Student: The site on this target, a DUF2384 domain-containing protein from unclassified Rhodanobacter, seems to ask for two things at once. Its helices show greasy side chains such as phenylalanine, leucine and tyrosine, but arginines and an aspartate sit among them. How does a small three-helix binder cover the grease and still satisfy the charges? Here are the two chains.
Target: MGSSIESRRDEAIPSLPADERQAVFRAALRIERDPREATGWYLHTRIAELDDLTAAQLVACGRAAEVMRFLEAVCSGARD
Starting binder: MSRERAAALEAALRRLLDRLYRLLRRARAGAYEHPNELARSIENTINELREFMEEAEGNEEGMIDIIIFYEFEVEVLRAAA

The predicted pose of the binder on its target:
């Protein structure tokens, strides 16, 4: 993922370099469209399938990819 | 809306976004002694951006997404405090 930073689209408007926290939050927003609820989920909701850890804890432990796969599975099942 | 007014609004928007970008770079680099102070600086800049959008009647969806993203970063900073 060395070239995952897409600065050309957002050069006039600062777009932060992608980091795992940003990617997880954006994926969560596809499922929970209320940003306050998505933020609360990221910080406080433990994910039973992932050792009862929150997304924030998993990202801090270097396990963001597992959170991303979990969210993609939920999103694919919901589709919308 | 005149071209001069549009250019002034765009310049103001760019200054606010540049400030937000610099503040988040500090947060990600851990270049802060007081997470709550940095979070407050980001919040204040977001509030200026919201006022700007209301005055300019610019409700571009991309700008709304930027605000949402930075508000998320503020809460992450507060949780780290």
């Amino acid at each position: 993922m060395g070239s995952s930073i897409e600065s050309r689209r957002d050069e006039a408007i600062p777009s932060l370099p992608a980091d795992e926290r940003q990617a997880v939050f954006r994926a969560a927003l596809r499922i929970e469209r209320d940003p306050r609820e998505a933020t609360g989920w990221y910080l406080h909701t433990r994910i039973a399938e992932l050792d009862d850890l929150t997304a924030a804890q998993l990202v801090a432990c270097g396990r963001a990819a597992e959170v991303m796969r979990f969210l993609e599975a939920v999103c694919s099942g919901a589709r919308d | 809306m005149s071209r001069e007014r549009a250019a002034a609004l765009e310049a103001a928007l760019r200054r606010l976004l540049d400030r937000l970008y610099r503040l988040l770079r500090r947060a990600r680099a851990g270049a802060y002694e007081h997470p709550n102070e940095l979070a407050r600086s980001i919040e204040n800049t977001i509030n200026e951006l919201r006022e700007f959008m209301e005055e300019a009647e610019g409700n571009e969806e991309g700008m709304i997404d930027i605000i949402i993203f930075y508000e998320f970063e503020v809460e992450v900073l507060r949780a780290a405090a």

Tutor: That is the question to carry through every mutant. In the starting design, the binder's helix 3 does much of the work: Phe72 lies against the target's Arg21, Phe25, Thr39 and Tyr42, while Glu73 forms a salt bridge with Arg21. On helix 1, Arg28 pairs with the target's Asp19. Keep in mind that these structures, and every verdict on better or worse binding, come from computation; no experiment has confirmed them.

Student: The first mutant combines M1S and E73D. Met1 is in a loop with no steady target contact, and Glu73 is the helix 3 residue bridged to Arg21. Does the pair compromise binding relative to the working design?

Tutor: No, it is a predicted improvement, so both mutations are carried forward. Asp73 keeps the salt bridge to the target's Arg21 and adds a hydrogen bond and packing against Gln22. The pose shifts, and helix 1 loses some contact with Pro14 and Leu16. A likely reason is that aspartate keeps the negative charge on a shorter side chain that suits this spot, though the pair is never separated and Ser1 touches nothing.

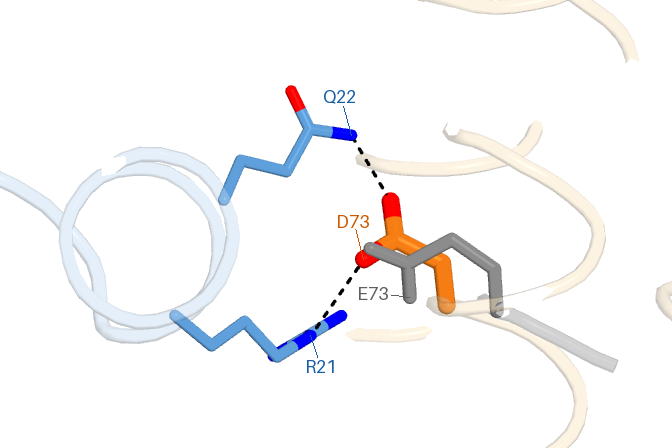
Close-up of E73D, with the old side chain in gray, the new one in orange and the target's Arg21 and Gln22 in blue. The close-ups each come from a single predicted structure, whose polar contacts are dashed; the text goes by what most predictions agree on, which may be fewer bonds.

Student: Next come S41D and E48Q, both on helix 2. Ser41 only grazes the target's Arg21, and Glu48 sits near Asp19, negative facing negative. Does this mutant show enhanced affinity over the working design?

Tutor: Yes, the predicted affinity is greatly enhanced, and both mutations stay. Asp41 now forms a salt bridge with Arg21, Gln48 hydrogen-bonds to Asp19, and the binder's Thr45 gains a hydrogen bond to Arg21 as the pose shifts. The probable logic is charge: one mutation sets a negative group by an arginine, the other removes a repulsion. How much each contributes can't be said.

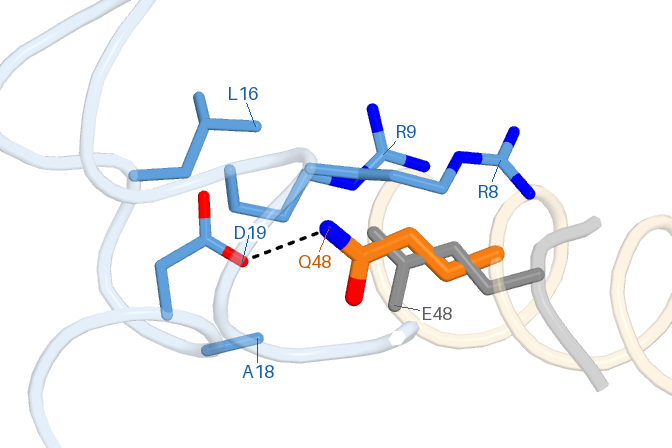
Close-up of E48Q, with the target's Arg8, Arg9, Leu16, Ala18 and Asp19 drawn.

Student: Now N59Y with F69V. Asn59 is in a loop, away from the target. Phe69, on helix 3, now packs against Gln22, Phe25 and Arg26. Would I regret ordering this one, binding-wise?

Tutor: Probably; binding is predicted to get far worse, and the working design stands. The model no longer settles on a way for the two proteins to dock, so there are no new contacts to trust. Valine is smaller than phenylalanine and may cover too little of the target, but Tyr59 arrives at the same time and could share the blame.

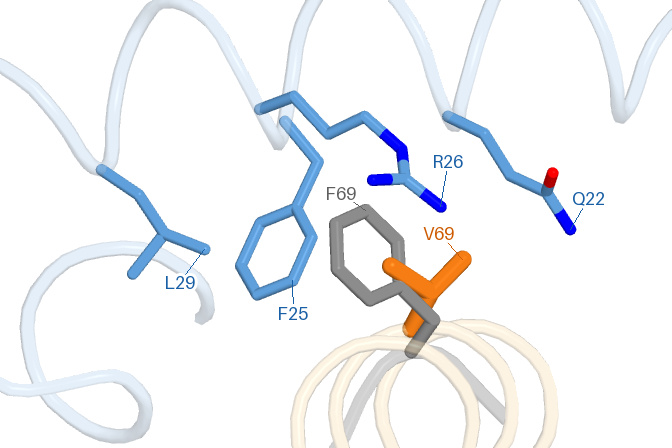
Close-up of F69V, with the target's Gln22, Phe25, Arg26 and Leu29 drawn.

Student: F69R changes that same position alone, trading the ring that covers Gln22, Phe25 and Arg26 for a long, charged chain. Does it make the binder stick better?

Tutor: No, the prediction is much worse binding, and here the mutation stands alone. Arg69 does hydrogen-bond to the target's Gln22, through both its side chain and its backbone, but the packing on Phe25 and Arg26 is gone. Presumably a positive charge is a poor replacement for a greasy ring, especially with the target's own arginine close by.

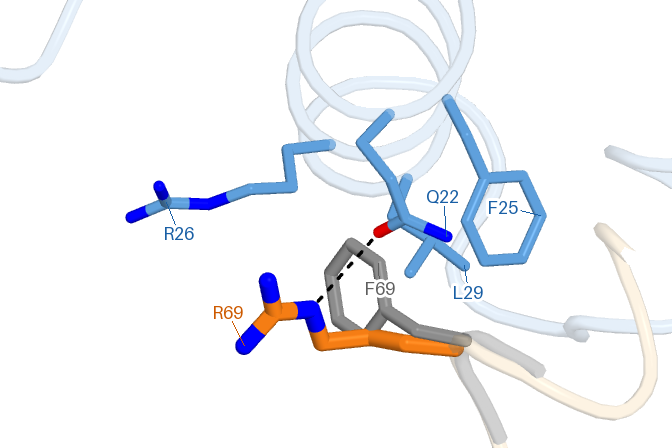
Close-up of F69R, with the target's Gln22, Phe25, Arg26 and Leu29 drawn.

Student: What about E61A plus D65E, near the start of helix 3? Glu61 has no steady target contact, and Asp65 just brushes Ile5. Is binding compromised?

Tutor: Yes, severely, according to the prediction, so neither mutation is kept. The docked arrangement becomes uncertain. The contacts don't explain so large a drop, since the old residues do almost nothing at the interface, and the two changes can't be told apart.

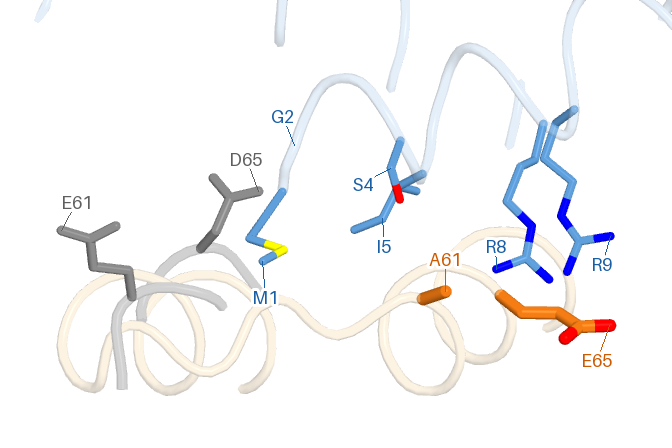
Close-up of D65E and E61A, the mutant laid onto the earlier design's pose, with the target's Met1, Gly2, Ser4, Ile5, Arg8 and Arg9 drawn.

Student: V76I is a gentler mutation. Val76, on helix 3, packs on the target's Arg21 and Tyr42. Does the slightly larger side chain enhance affinity?

Tutor: No, the predicted affinity is comparable, and the working design keeps its valine. Ile76 holds both contacts and also reaches Leu43. Both side chains are nonpolar and similar in shape, which probably explains why the position accepts either.

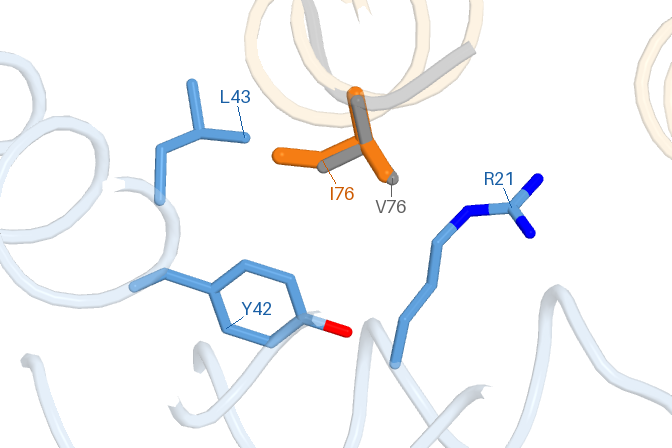
Close-up of V76I, with the target's Arg21, Tyr42 and Leu43 drawn.

Student: G62V sits early in helix 3, where Gly62 has no steady contact with the target. Is that one I'd regret?

Tutor: Probably; it is predicted to bind far worse, with no dependable docked arrangement. Lost target contacts can't be the reason, as there are none to lose. Valine's added bulk may disturb the binder's own packing, but that is only an inference.

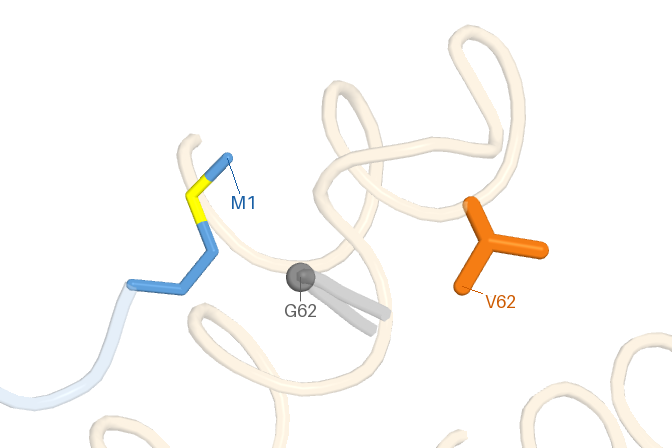
Close-up of G62V, the mutant laid onto the earlier design's pose, with the target's Met1 drawn.

Student: Then F69T and F72W together, both on helix 3. Phe69 covers Gln22, Phe25 and Arg26; Phe72 covers Arg21, Phe25, Thr39 and Tyr42. Does this mutant hold the target better?

Tutor: No, it is expected to hold it much less well, and again the pose can't be trusted. Threonine is smaller and more polar than phenylalanine, while tryptophan is larger. Either could upset the packing around Phe25, and nothing here says which matters more.

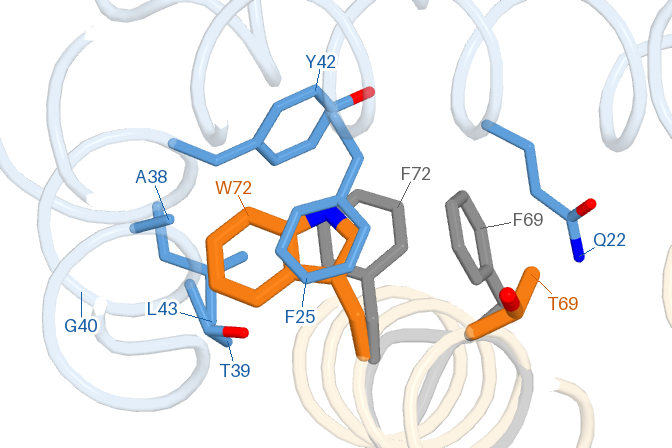
Close-up of F72W and F69T, the mutant laid onto the earlier design's pose, with the target's Gln22, Phe25, Ala38, Thr39, Gly40, Tyr42 and Leu43 drawn.

Student: F52L pairs with L77F. Phe52 is on helix 2 without a steady target contact; Leu77, on helix 3, packs on Arg21. Does that compromise the working design?

Tutor: Yes, by a wide margin in the prediction. Phe77 has no steady target contact, and as the pose shifts, Thr45 loses its hydrogen bond to Arg21 and Asp73 its packing on Gln22. Ala79 gains contact with Leu43, which evidently doesn't compensate. The larger ring at 77 may fit poorly, but Leu52 changes too.

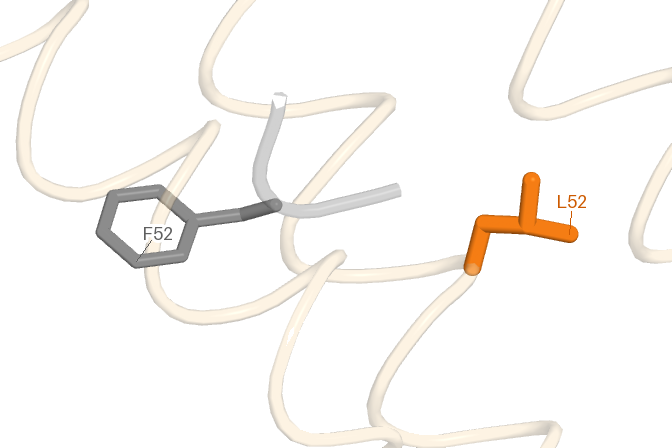
Close-up of F52L, the old binder laid onto the new pose, with no target residue close enough to be drawn.

Student: Position 69 returns with F69M, alongside E55K. Glu55 is on helix 2 and has no steady target contact. Is affinity enhanced this time?

Tutor: No, it is predicted to be about level, so the working design is unchanged. Met69 still packs on Gln22 and Phe25 but gives up Arg26, and the pose shifts a little. Methionine is long and nonpolar, so it plausibly stands in for the phenylalanine. Lys55 touches nothing on the target.

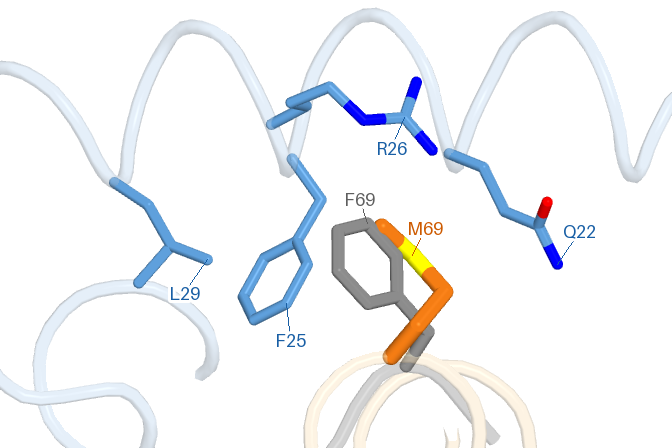
Close-up of F69M, with the target's Gln22, Phe25, Arg26 and Leu29 drawn.

Student: And F69H by itself? Histidine keeps a ring but makes it polar. Would I regret it?

Tutor: Very likely, since binding is predicted to fall sharply. His69 packs on Leu16 and hydrogen-bonds to Arg21, but the pose moves: Asp41 and Thr45 lose their bonds to Arg21, and Ile68 comes away from Pro35. It seems that a ring alone isn't enough here, and that the side chain also needs to be nonpolar.

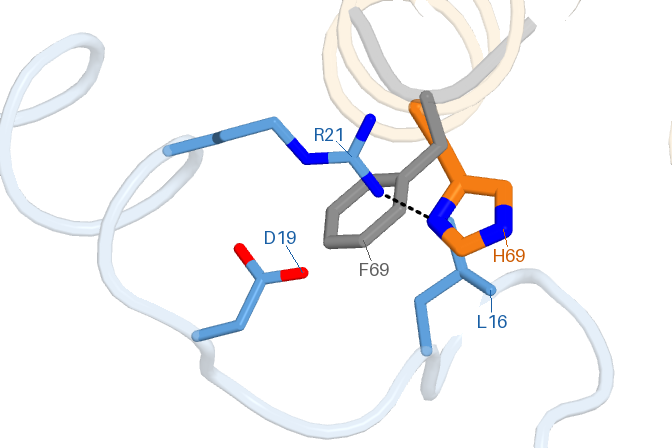
Close-up of F69H, the old binder laid onto the new pose, with the target's Leu16, Asp19 and Arg21 drawn.

Student: T45Q and F72R come next. Thr45, on helix 2, hydrogen-bonds to Arg21, and Phe72 packs on Arg21, Phe25, Thr39 and Tyr42. Does the binder grip better?

Tutor: No, the model expects a far weaker grip and finds no reliable pose. Arg72 would put a positive charge where a greasy ring sat, close to the target's Arg21, which is a reasonable suspect. Gln45 changes a bonding residue as well, so the blame stays shared.

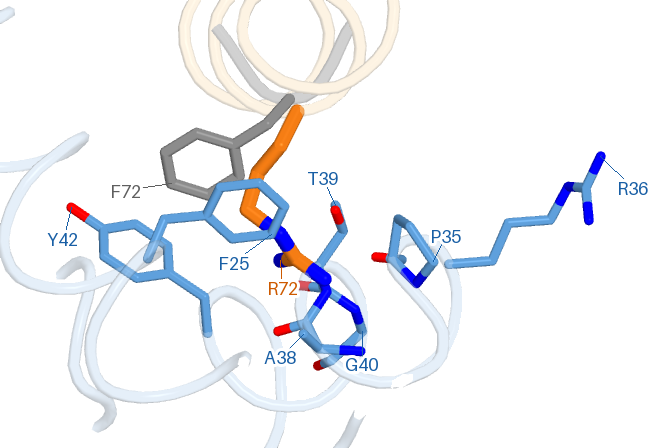
Close-up of F72R, the mutant laid onto the earlier design's pose, with the target's Phe25, Pro35, Arg36, Ala38, Thr39, Gly40 and Tyr42 drawn.

Student: F52H with L77G revisits two positions: Phe52, which makes no steady target contact, and Leu77, which packs on Arg21. Is binding compromised?

Tutor: Yes, heavily, by prediction, and the docking becomes unclear. Glycine has no side chain to rest on Arg21, which may be part of it. His52 also replaces a greasy residue with a polar one, and the two effects can't be separated.

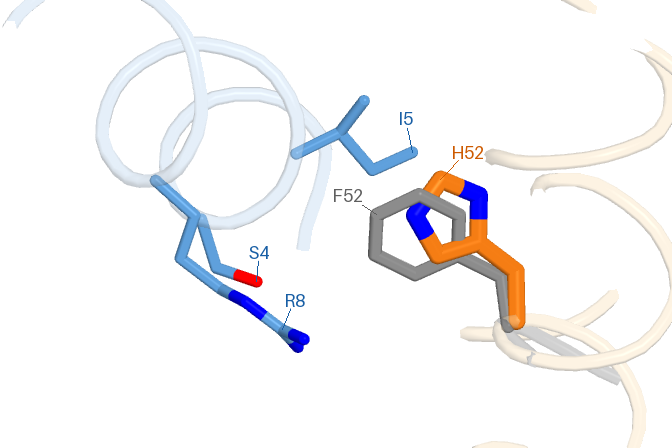
Close-up of F52H, the mutant laid onto the earlier design's pose, with the target's Ser4, Ile5 and Arg8 drawn.

Student: Y70Q and L77Y are both on helix 3. Tyr70 makes only slight contact with Gln22, while Leu77 packs on Arg21. Any enhanced affinity?

Tutor: No, it is predicted to be strongly diminished, again without a pose to rely on. Tyr70 has little contact to lose, so Tyr77, bulkier and more polar than leucine, may matter more. That remains a guess while the two travel together.

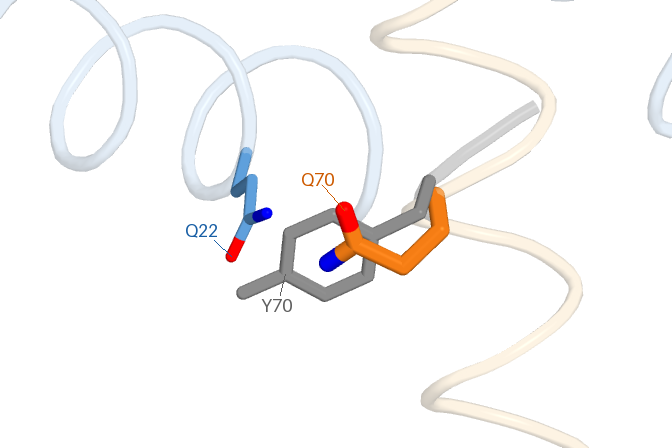
Close-up of Y70Q, with the target's Gln22 drawn.

Student: Y32D is in a loop, and Tyr32 has no steady target contact. Is it something I'd regret ordering?

Tutor: No, it is predicted to improve binding, and Asp32 joins the working design. Yet Asp32 doesn't touch the target either, so the contacts don't explain the gain.

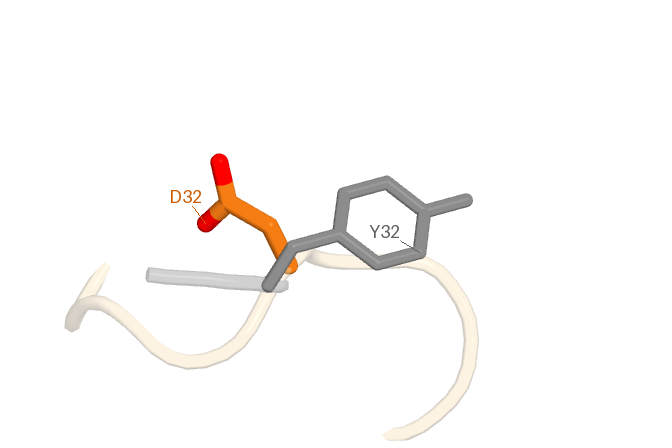
Close-up of Y32D, with no target residue close enough to be drawn.

Student: What about N44E with L77F? Asn44, on helix 2, only skims Leu16, and Leu77 packs on Arg21. Does the binder stick better?

Tutor: No, binding is predicted to be much worse, and the working design stays put. Phe77 keeps its packing on Arg21 this time, but the pose shifts, Asp41 leaves Pro17 and Gln48 loses its hydrogen bond to Asp19. Glu44 adds negative charge on the helix that faces Asp19, a possible cause, though Phe77 can't be cleared.

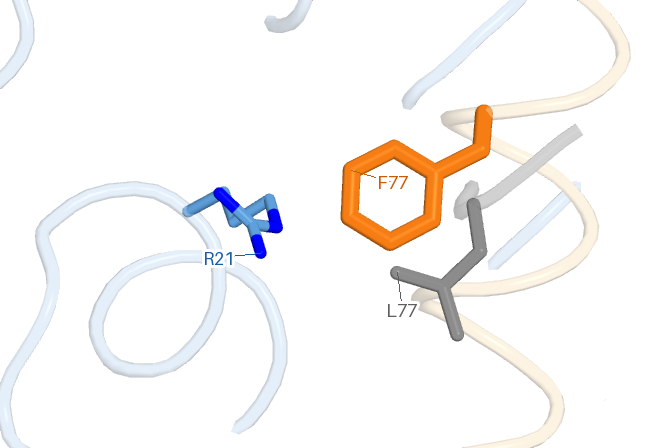
Close-up of L77F, with the target's Arg21 drawn.

Student: So which design comes out best, and what has changed in it?

Tutor: The best is the working design as it now stands, with M1S, Y32D, S41D, E48Q and E73D. It is predicted to bind far better than the starting design.
Best design: SSRERAAALEAALRRLLDRLYRLLRRARAGADEHPNELARDIENTINQLREFMEEAEGNEEGMIDIIIFYEFDVEVLRAAA

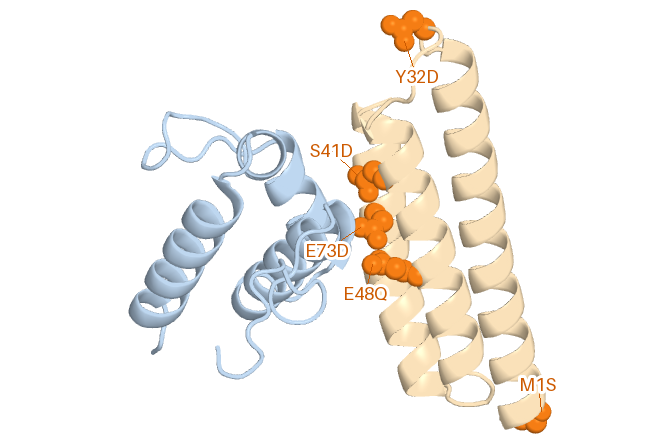
The whole final complex, with the target in pale blue, the binder in pale orange and the side chains that differ from the start as orange spheres.

Student: Then what does this target want from a binder?

Tutor: The predictions favor a greasy helix 3 flanked by well-placed polar groups. Position 69 wants a large nonpolar side chain: phenylalanine covers Gln22, Phe25, Arg26 and Leu29, methionine seems to serve about as well, and arginine or histidine alone costs a great deal. Keep phenylalanine at 72, against Arg21, Phe25, Thr39 and Tyr42, though its replacements were only tried with partners. Ile68 covers Phe25 and Pro35, and position 76 takes valine or isoleucine.

Arg21 is the charged centerpiece. Aspartates at 41 and 73 pair with it, and Thr45 adds a hydrogen bond. Near Asp19, an uncharged hydrogen-bonding residue such as Gln48 looks safer than another negative charge. Leucine at 77 is the prudent choice, since every mutant that replaces it does badly, always with a second mutation present. Avoid valine at Gly62, even though that residue never touches the target. And Y32D is a reminder that some predicted gains come from places the contacts can't explain.